The binder covered one face of a helix in its target, a 56B-like ribbon-helix-helix domain-containing protein from Cyanophyceae. This surface was a short hydrophobic strip bordered by positive charges, with a tyrosine at one end and a glutamine at the other. All structures and outcomes described here came from computational prediction, not laboratory measurement.

Target sequence: MKLSSKCNDCCLVSKKEEEELVVVKGAVPSYLKLRFKVLCAQQGLKMSSVIEELLKRWIQAGGPISTSLPPDEDSEDVKGYVPKSLKLQFKVLCTQQRVKMRHVLYQIINEWVQTDGFLD

Starting binder sequence: QQPPSPAELAELRRRLEDLLASFVRNGGGEYQAEYQRLFREFQRRMGAAEFDRTLREFAERQRQQQQ

Backbone model:
Amino acid sequence: MKLSSKCNDCCLVSKKEEEELVVVKGAVPSYLKLRFKVLCAQQGLKMSSVIEELLKRWIQAGGPISTSLPPDEDSEDVKGYVPKSLKLQFKVLCTQQRVKMRHVLYQIINEWVQTDGFLD
Amino acid sequence: QQPPSPAELAELRRRLEDLLASFVRNGGGEYQAEYQRLFREFQRRMGAAEFDRTLREFAERQRQQQQ
Repeated sequence: MKLSSKCNDCCLVSKKEEEELVVVKGAVPSYLKLRFKVLCAQQGLKMSSVIEELLKRWIQAGGPISTSLPPDEDSEDVKGYVPKSLKLQFKVLCTQQRVKMRHVLYQIINEWVQTDGFLD
Repeated sequence: QQPPSPAELAELRRRLEDLLASFVRNGGGEYQAEYQRLFREFQRRMGAAEFDRTLREFAERQRQQQQ
């Protein structure tokens, strides 16, 4: 017999704790991918974790779009694994802003690299 | 104070290129703390401009070698 009245959030969030991770994939120049990997290493962070955090911040900021566009000729994949609900929010906001998901991934990675890896 | 001579800078660039090659092959997995320390140290000793230039040249060479 066990009273779980002291279990604060575990019962209410079980559906979130089991959420499937899905891939988001961007296309960035090879130099930007290398710079991103190196910055992540310098901060002891995984690329996927940084991508997830940058997406959360971009969504919370209302999906701001910069004027910088990725070059089309030098393109390498960069992947993040994010909760399915986060990818859905990302996709909906991209649709509302009339931009491609890969454009946004390029934008947020490039901006993070240009600030030498600061997150605020 | 970071007054690397041209010869010292050339050696730092060569060693950084070796580190980058190792990093790309290994992905940073179980040696992540060592890569973190070394990348920070190379950037400190070379300065941001030369560190960044080395990364740019390395990325271009890697792209060509993938062909």

The binder was a 67-residue miniprotein of three helices. Its first helix laid L20 against target L34, and F23 across target K37, V38 and A41. Its second gathered Q36, F39, R40 and Q43 around target Q42. Its third ran along target Y31, L34, R35 and V38.

The first variant combined V24L and T54V. Binder V24, in the first helix, only grazed target L34, while T54, in the third, had no consistent contact with the target. The modelled interaction got stronger, and both mutations were carried forward in the running best. L24 now rested against target L34, whereas V54 remained out of contact. Leucine's longer reach probably improved the hydrophobic packing, although neither mutation was tested alone.

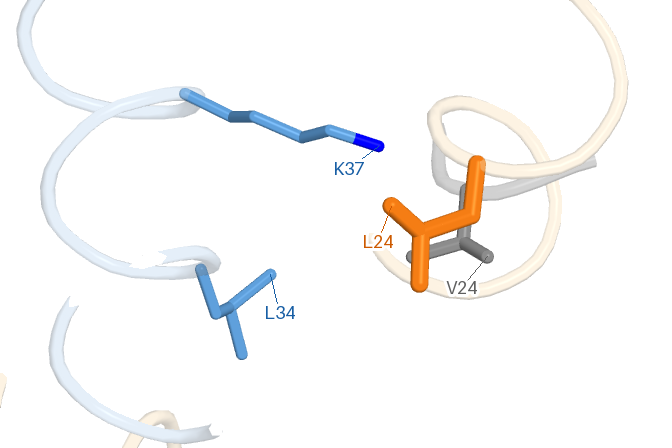
V24L beside target L34 and K37, with the old side chain in gray, the new one in orange and target residues in blue. The close-ups each come from a single predicted structure, whose polar contacts are dashed; the description keeps to bonds found in a majority of the models.

Next came P6Q, D52Q and R63Q. Binder P6 lay away from the interface, but in the third helix D52 formed a salt bridge with target R35 and R63 leaned on target D74. This variant ranked far worse than the running best, and it could not be placed on the target with confidence. Glutamine can form hydrogen bonds but carries no charge, so lost electrostatic attraction at position 52, 63 or both was a plausible cause.

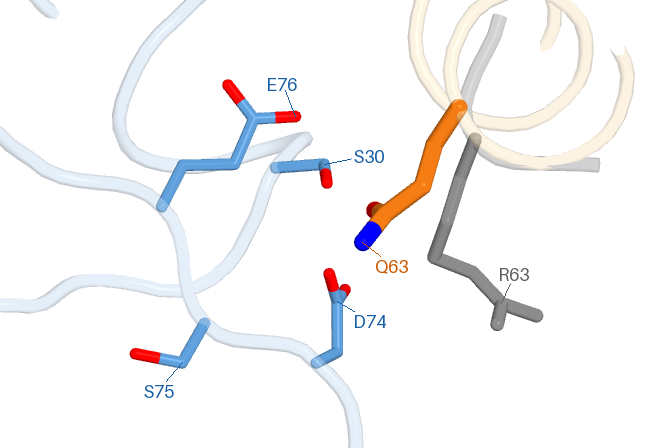
R63Q overlaid on the earlier design's pose, near target S30, D74 and E76.

Q36F and A59W introduced aromatic rings into the second and third helices. Binder Q36 had touched target A41 and Q42, hydrogen bonding to the backbone of the latter, and A59 had sat against target Y31. Predicted affinity decreased sharply, and no reliable binding arrangement emerged. A phenylalanine side chain cannot supply that hydrogen bond, and tryptophan may have been too large for the space alanine occupied. Either could have been responsible.

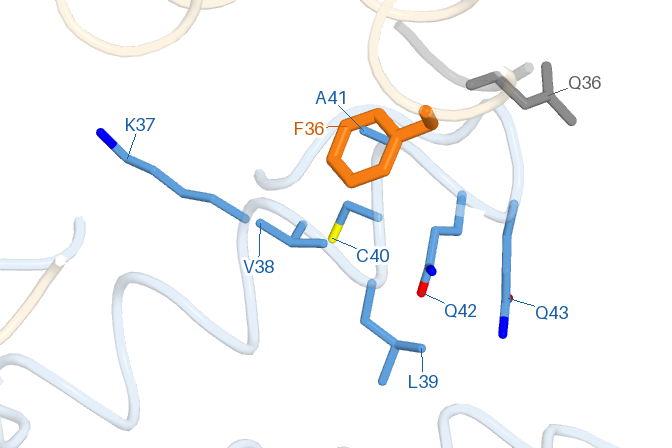
Q36F overlaid on the earlier design's pose, beside the target stretch from K37 to Q43.

F51L changed a single residue in the third helix, where the phenylalanine had packed against target V38. The modelled interface deteriorated greatly. L51 no longer engaged target V38 and merely brushed target Q42. Although the swap preserved hydrophobic character, the position apparently needed the reach or broad face of the ring.

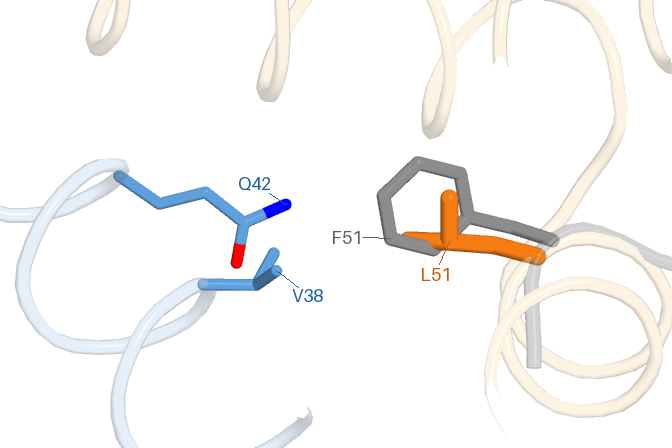
F51L with target V38 and Q42.

Another variant carried N26H, A33R and Q43E. Of the original binder residues, only Q43 in the second helix had a steady partner, forming a hydrogen bond to target Q42. The combination was predicted to boost binding, and all three mutations entered the running best. E43 kept the hydrogen bond, while H26 and R33 made no lasting contact. A negative charge near target R35 may have helped, but the gain could not be assigned to one mutation.

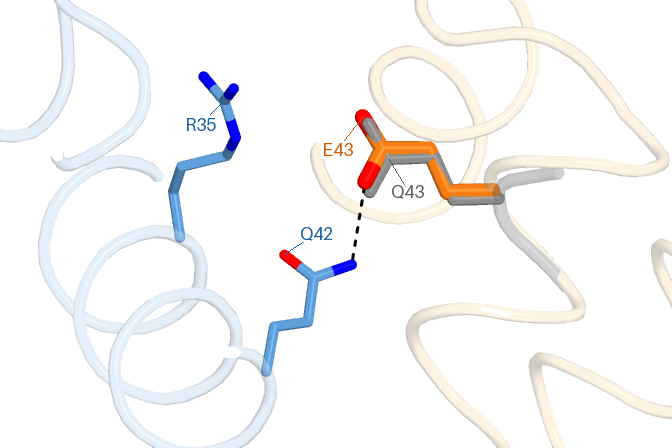
Binder mutation Q43E with target R35 and Q42.

E43R then reversed the charge of that glutamate, the hydrogen-bond partner of target Q42. The modelled interaction became much weaker. R43 gave up the bond and formed a salt bridge with target D116 instead. The new ion pair seemingly did not compensate for leaving target Q42 and putting a positive charge in the neighbourhood of target R35. A new contact has to be weighed against whatever it replaces.

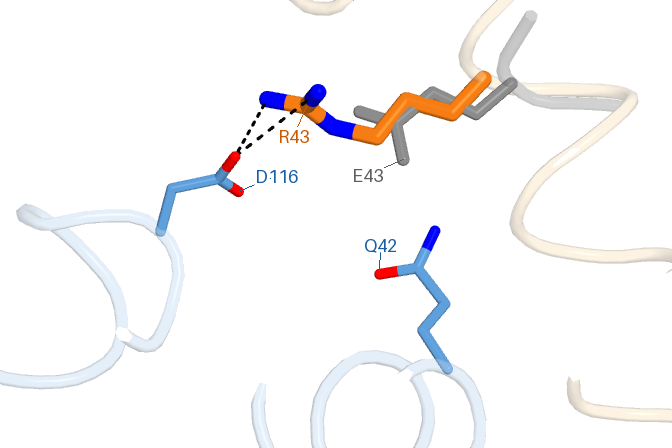
E43R with target Q42 and D116.

R40E, D52I and A59E were made together. Binder R40 had lain against target Q42 and hydrogen bonded to its backbone, D52 had paired with target R35, and A59 had nestled among target S30, Y31 and L34. The variant ranked far worse, with its position on the target left uncertain. Two polar interactions had lost the groups that made them, and a charge had replaced a small nonpolar side chain, so several explanations were open.

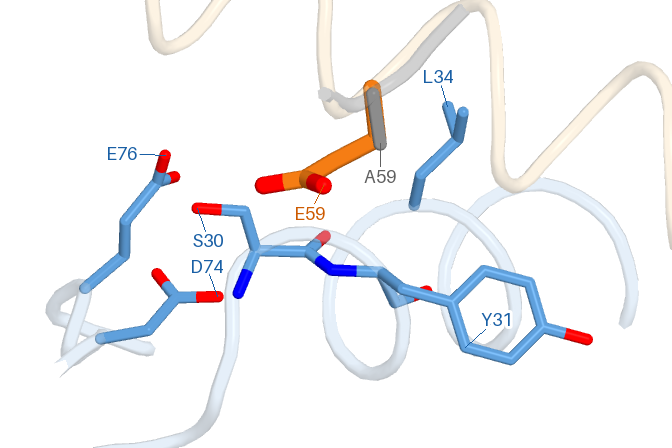
A59E overlaid on the earlier design's pose, with target S30, Y31, L34, D74 and E76.

In the pair S22E and Q32T, binder S22 had no regular target partner, whereas Q32, in the second helix, hydrogen bonded to the backbone of G44 in a target loop. Predicted affinity decreased. Neither new residue held a contact with the target. Threonine was probably too short to reach the loop, though an effect of S22E could not be excluded.

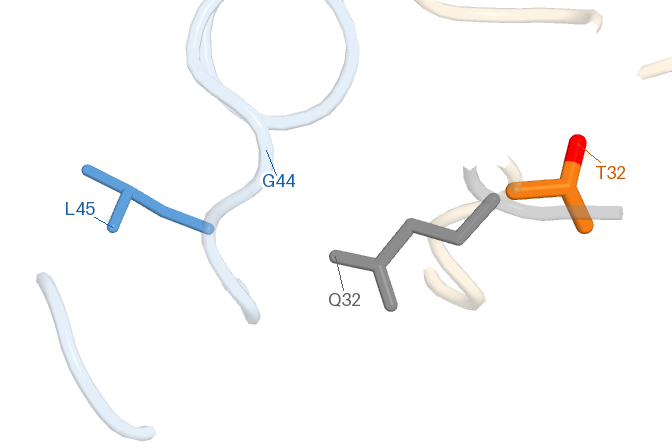
Q32T with target G44 and L45.

Q32W and D52R replaced the binder's hydrogen-bond partner for target G44 and its salt-bridge partner for target R35. Together they were predicted to diminish binding severely, and the complex had no dependable geometry. An arginine at position 52 would be expected to repel target R35, and a rigid tryptophan might not reproduce glutamine's bond to the loop. Their separate costs remained unknown.

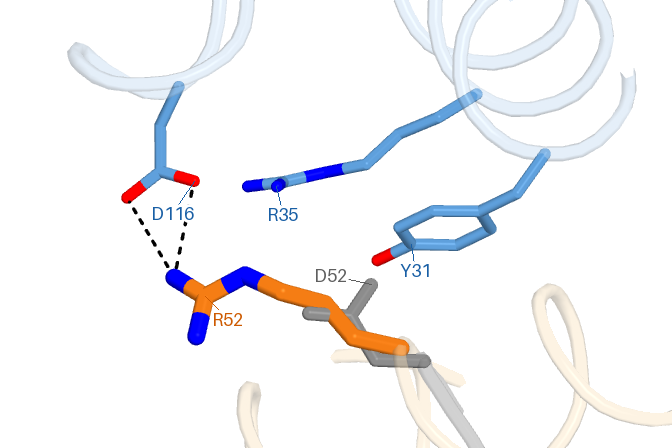
D52R with target Y31, R35 and D116.

F39S exchanged a ring in the second helix for a small polar side chain. Binder F39 had covered target V38, A41 and Q42, and its backbone had hydrogen bonded to that glutamine. The modelled interaction got far weaker, leaving no well-defined placement for the binder. Since serine retains the same backbone groups, the loss most likely came from removing the ring's hydrophobic packing.

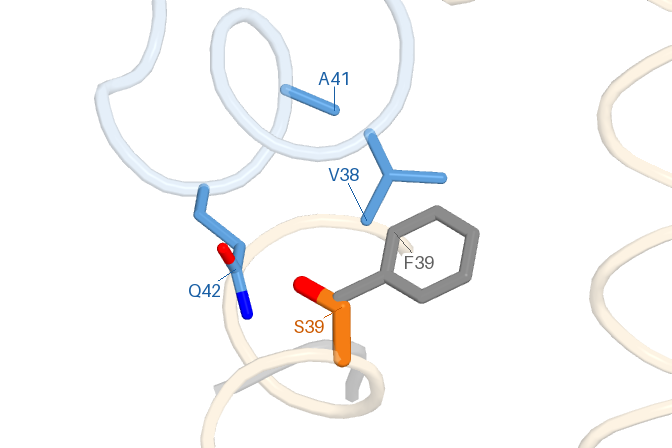
F39S overlaid on the earlier design's pose, with target V38, A41 and Q42.

Q32P altered only the binder glutamine that reached the backbone of target G44. The variant ranked far worse than the running best. Like threonine, proline made no stable contact with the target. It also lacks the backbone amide hydrogen used in helical bonding, so it may have disturbed the second helix, which would account for a larger penalty than the threonine variant paid.

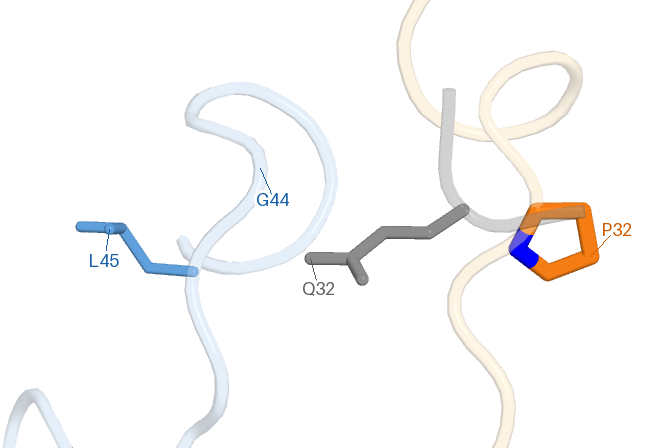
Q32P with target G44 and L45.

D52Q and R63Q were then combined with A7S. Binder A7 was clear of the target, while D52 paired with target R35 and R63 touched target D74. Predicted affinity decreased steeply, and the binding mode could not be resolved with confidence. The same two mutations had now fared badly with different companions outside the interface, which strengthened the inference that at least one of these charged residues mattered.

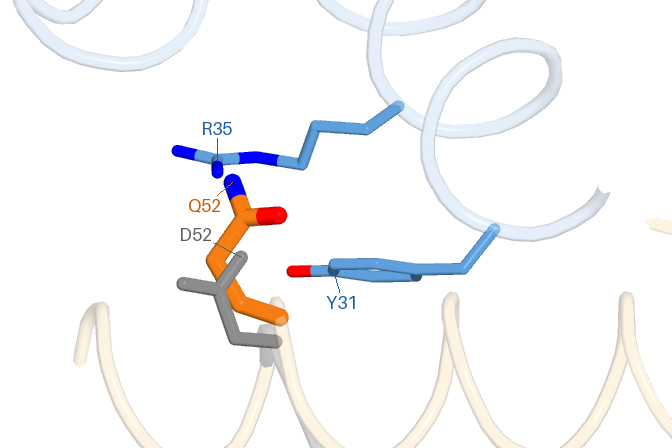
D52Q overlaid on the earlier design's pose, with target Y31 and R35.

R15Q removed a positive charge from the first helix, at a position with no persistent target contact. The modelled interface improved, and this variant became the running best. Q15 did not engage the target either, although elsewhere binder D52 gained packing against target Y31. A subtle shift of the helices or a more suitable overall charge was possible, but the contacts at position 15 did not explain the result.

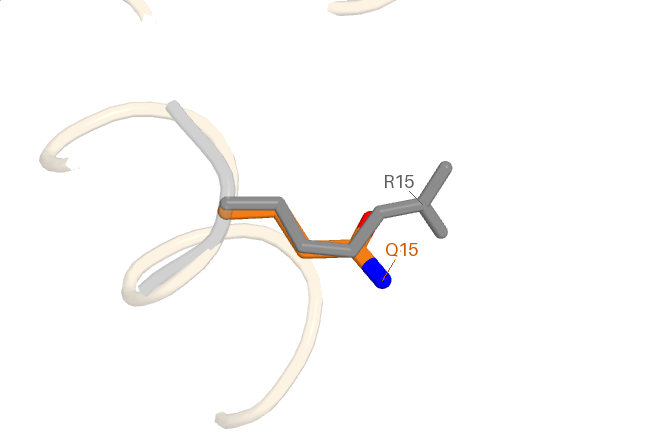
R15Q, with no target residue near enough to be drawn.

F39S was tried on this updated background, where binder F39 still spanned target V38, A41 and Q42. The mutation was again predicted to diminish binding greatly, and no trustworthy arrangement of the complex was found. Whatever R15Q contributed, it apparently could not substitute for the ring.

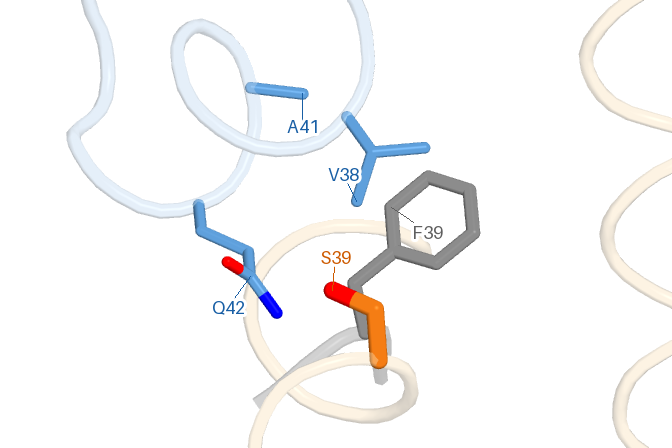
F39S beside target V38, A41 and Q42.

R40N, L55N and F58L followed. Binder R40 had bonded to the backbone of target Q42; in the third helix, L55 had contacted target L34, R35 and V38, and F58 had rested on target L34. The modelled interaction became much weaker, and the binder's placement was uncertain. Putting a polar asparagine over the middle of the hydrophobic strip was a likely cost of L55N, though the smaller side chains at positions 40 and 58 could also have contributed.

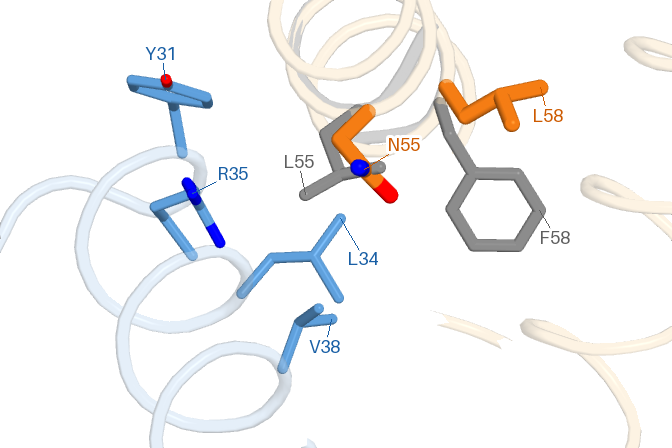
L55N and F58L overlaid on the earlier design's pose, with target Y31, L34, R35 and V38.

R40M and A59E changed the binder arginine that held target Q42 and the alanine that touched target Y31 and L34. The modelled interface deteriorated markedly. M40 still lay against target Q42 but lacked the hydrogen bond, and E59 met target S30 and Y31 while losing L34. Binder E43 also lost a salt bridge to target R35 that was present in the running best, and D52 stopped packing against target Y31. These wider losses suggested that the binder had shifted, perhaps to accommodate the glutamate.

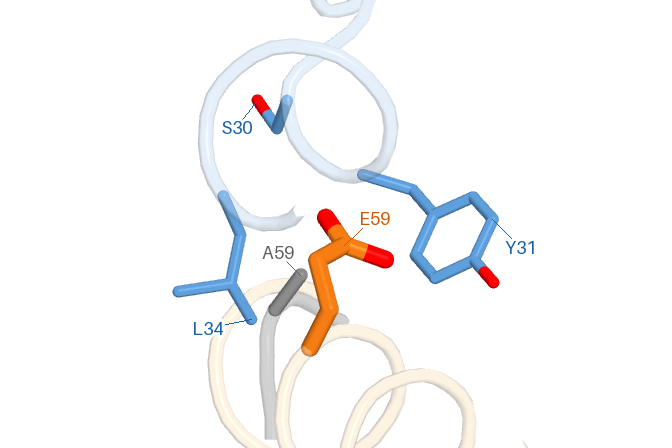
A59E with target S30, Y31 and L34.

R56K and A59L both fell in the third helix, where R56 had leaned on target Y31 and A59 on target Y31 and L34. The pair ranked far worse. K56 had no steady partner, and L59 touched target S30 and Y31 but not L34. Binder L24 also lost target L34, and D52 lost both its hydrogen bond and its packing with target Y31. Leucine may have wedged the surfaces apart, while lysine lacks the flat guanidinium group that lets arginine lie against an aromatic ring.

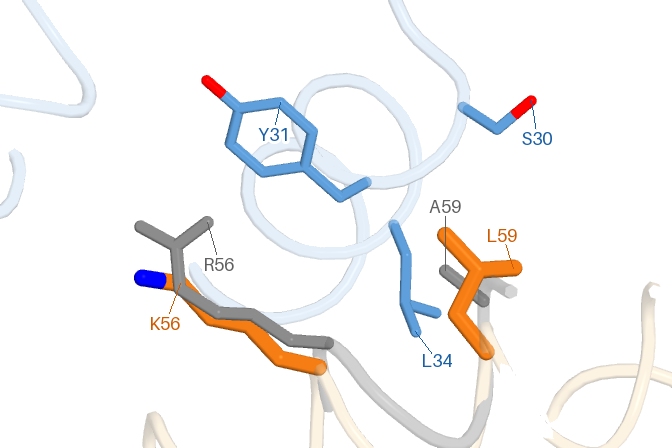
A59L and R56K with target S30, Y31 and L34.

The best design overall was the variant that added R15Q to V24L, T54V, N26H, A33R and Q43E. It ranked far better than the starting binder, and its interface was predicted with confidence.

Final binder sequence: QQPPSPAELAELRRQLEDLLASFLRHGGGEYQREYQRLFREFERRMGAAEFDRVLREFAERQRQQQQ

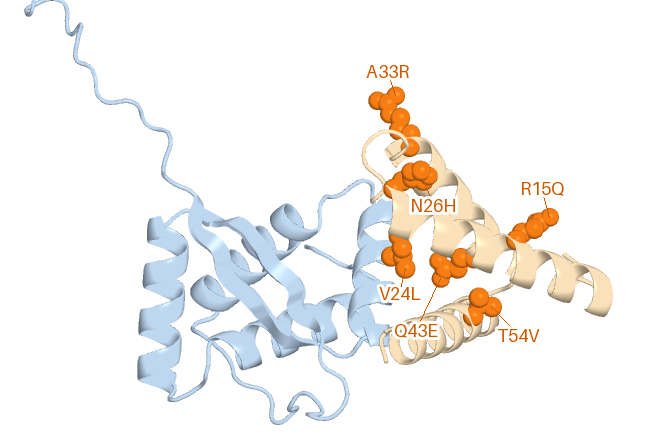
The whole final complex, with the target in pale blue, the binder in pale orange and side chains that differ from the start as orange spheres.

The predictions favored large hydrophobic side chains over the target strip of L34, V38 and A41. The clearest evidence was for binder F39 and F51, where single mutations were very costly, even to leucine at position 51. Binder F23, L24, L55 and F58 completed that cover, though their individual contributions were not isolated.

Around the strip, the predictions favored long polar side chains: binder Q32 reaching the backbone of target G44, Q36 and R40 holding the backbone of target Q42, and E43 engaging target Q42 and R35. At the other end, the best design kept binder D52, R56 and a small A59 against target Y31, with R63 beside target D74. The changes to avoid were shrinking the central rings, proline at binder position 32 and arginine at 43. On the less direct evidence of combined mutations, the predictions also argued against removing the acid at 52, replacing the hydrogen-bonding side chains at 36 and 40, or putting anything bulky at 59.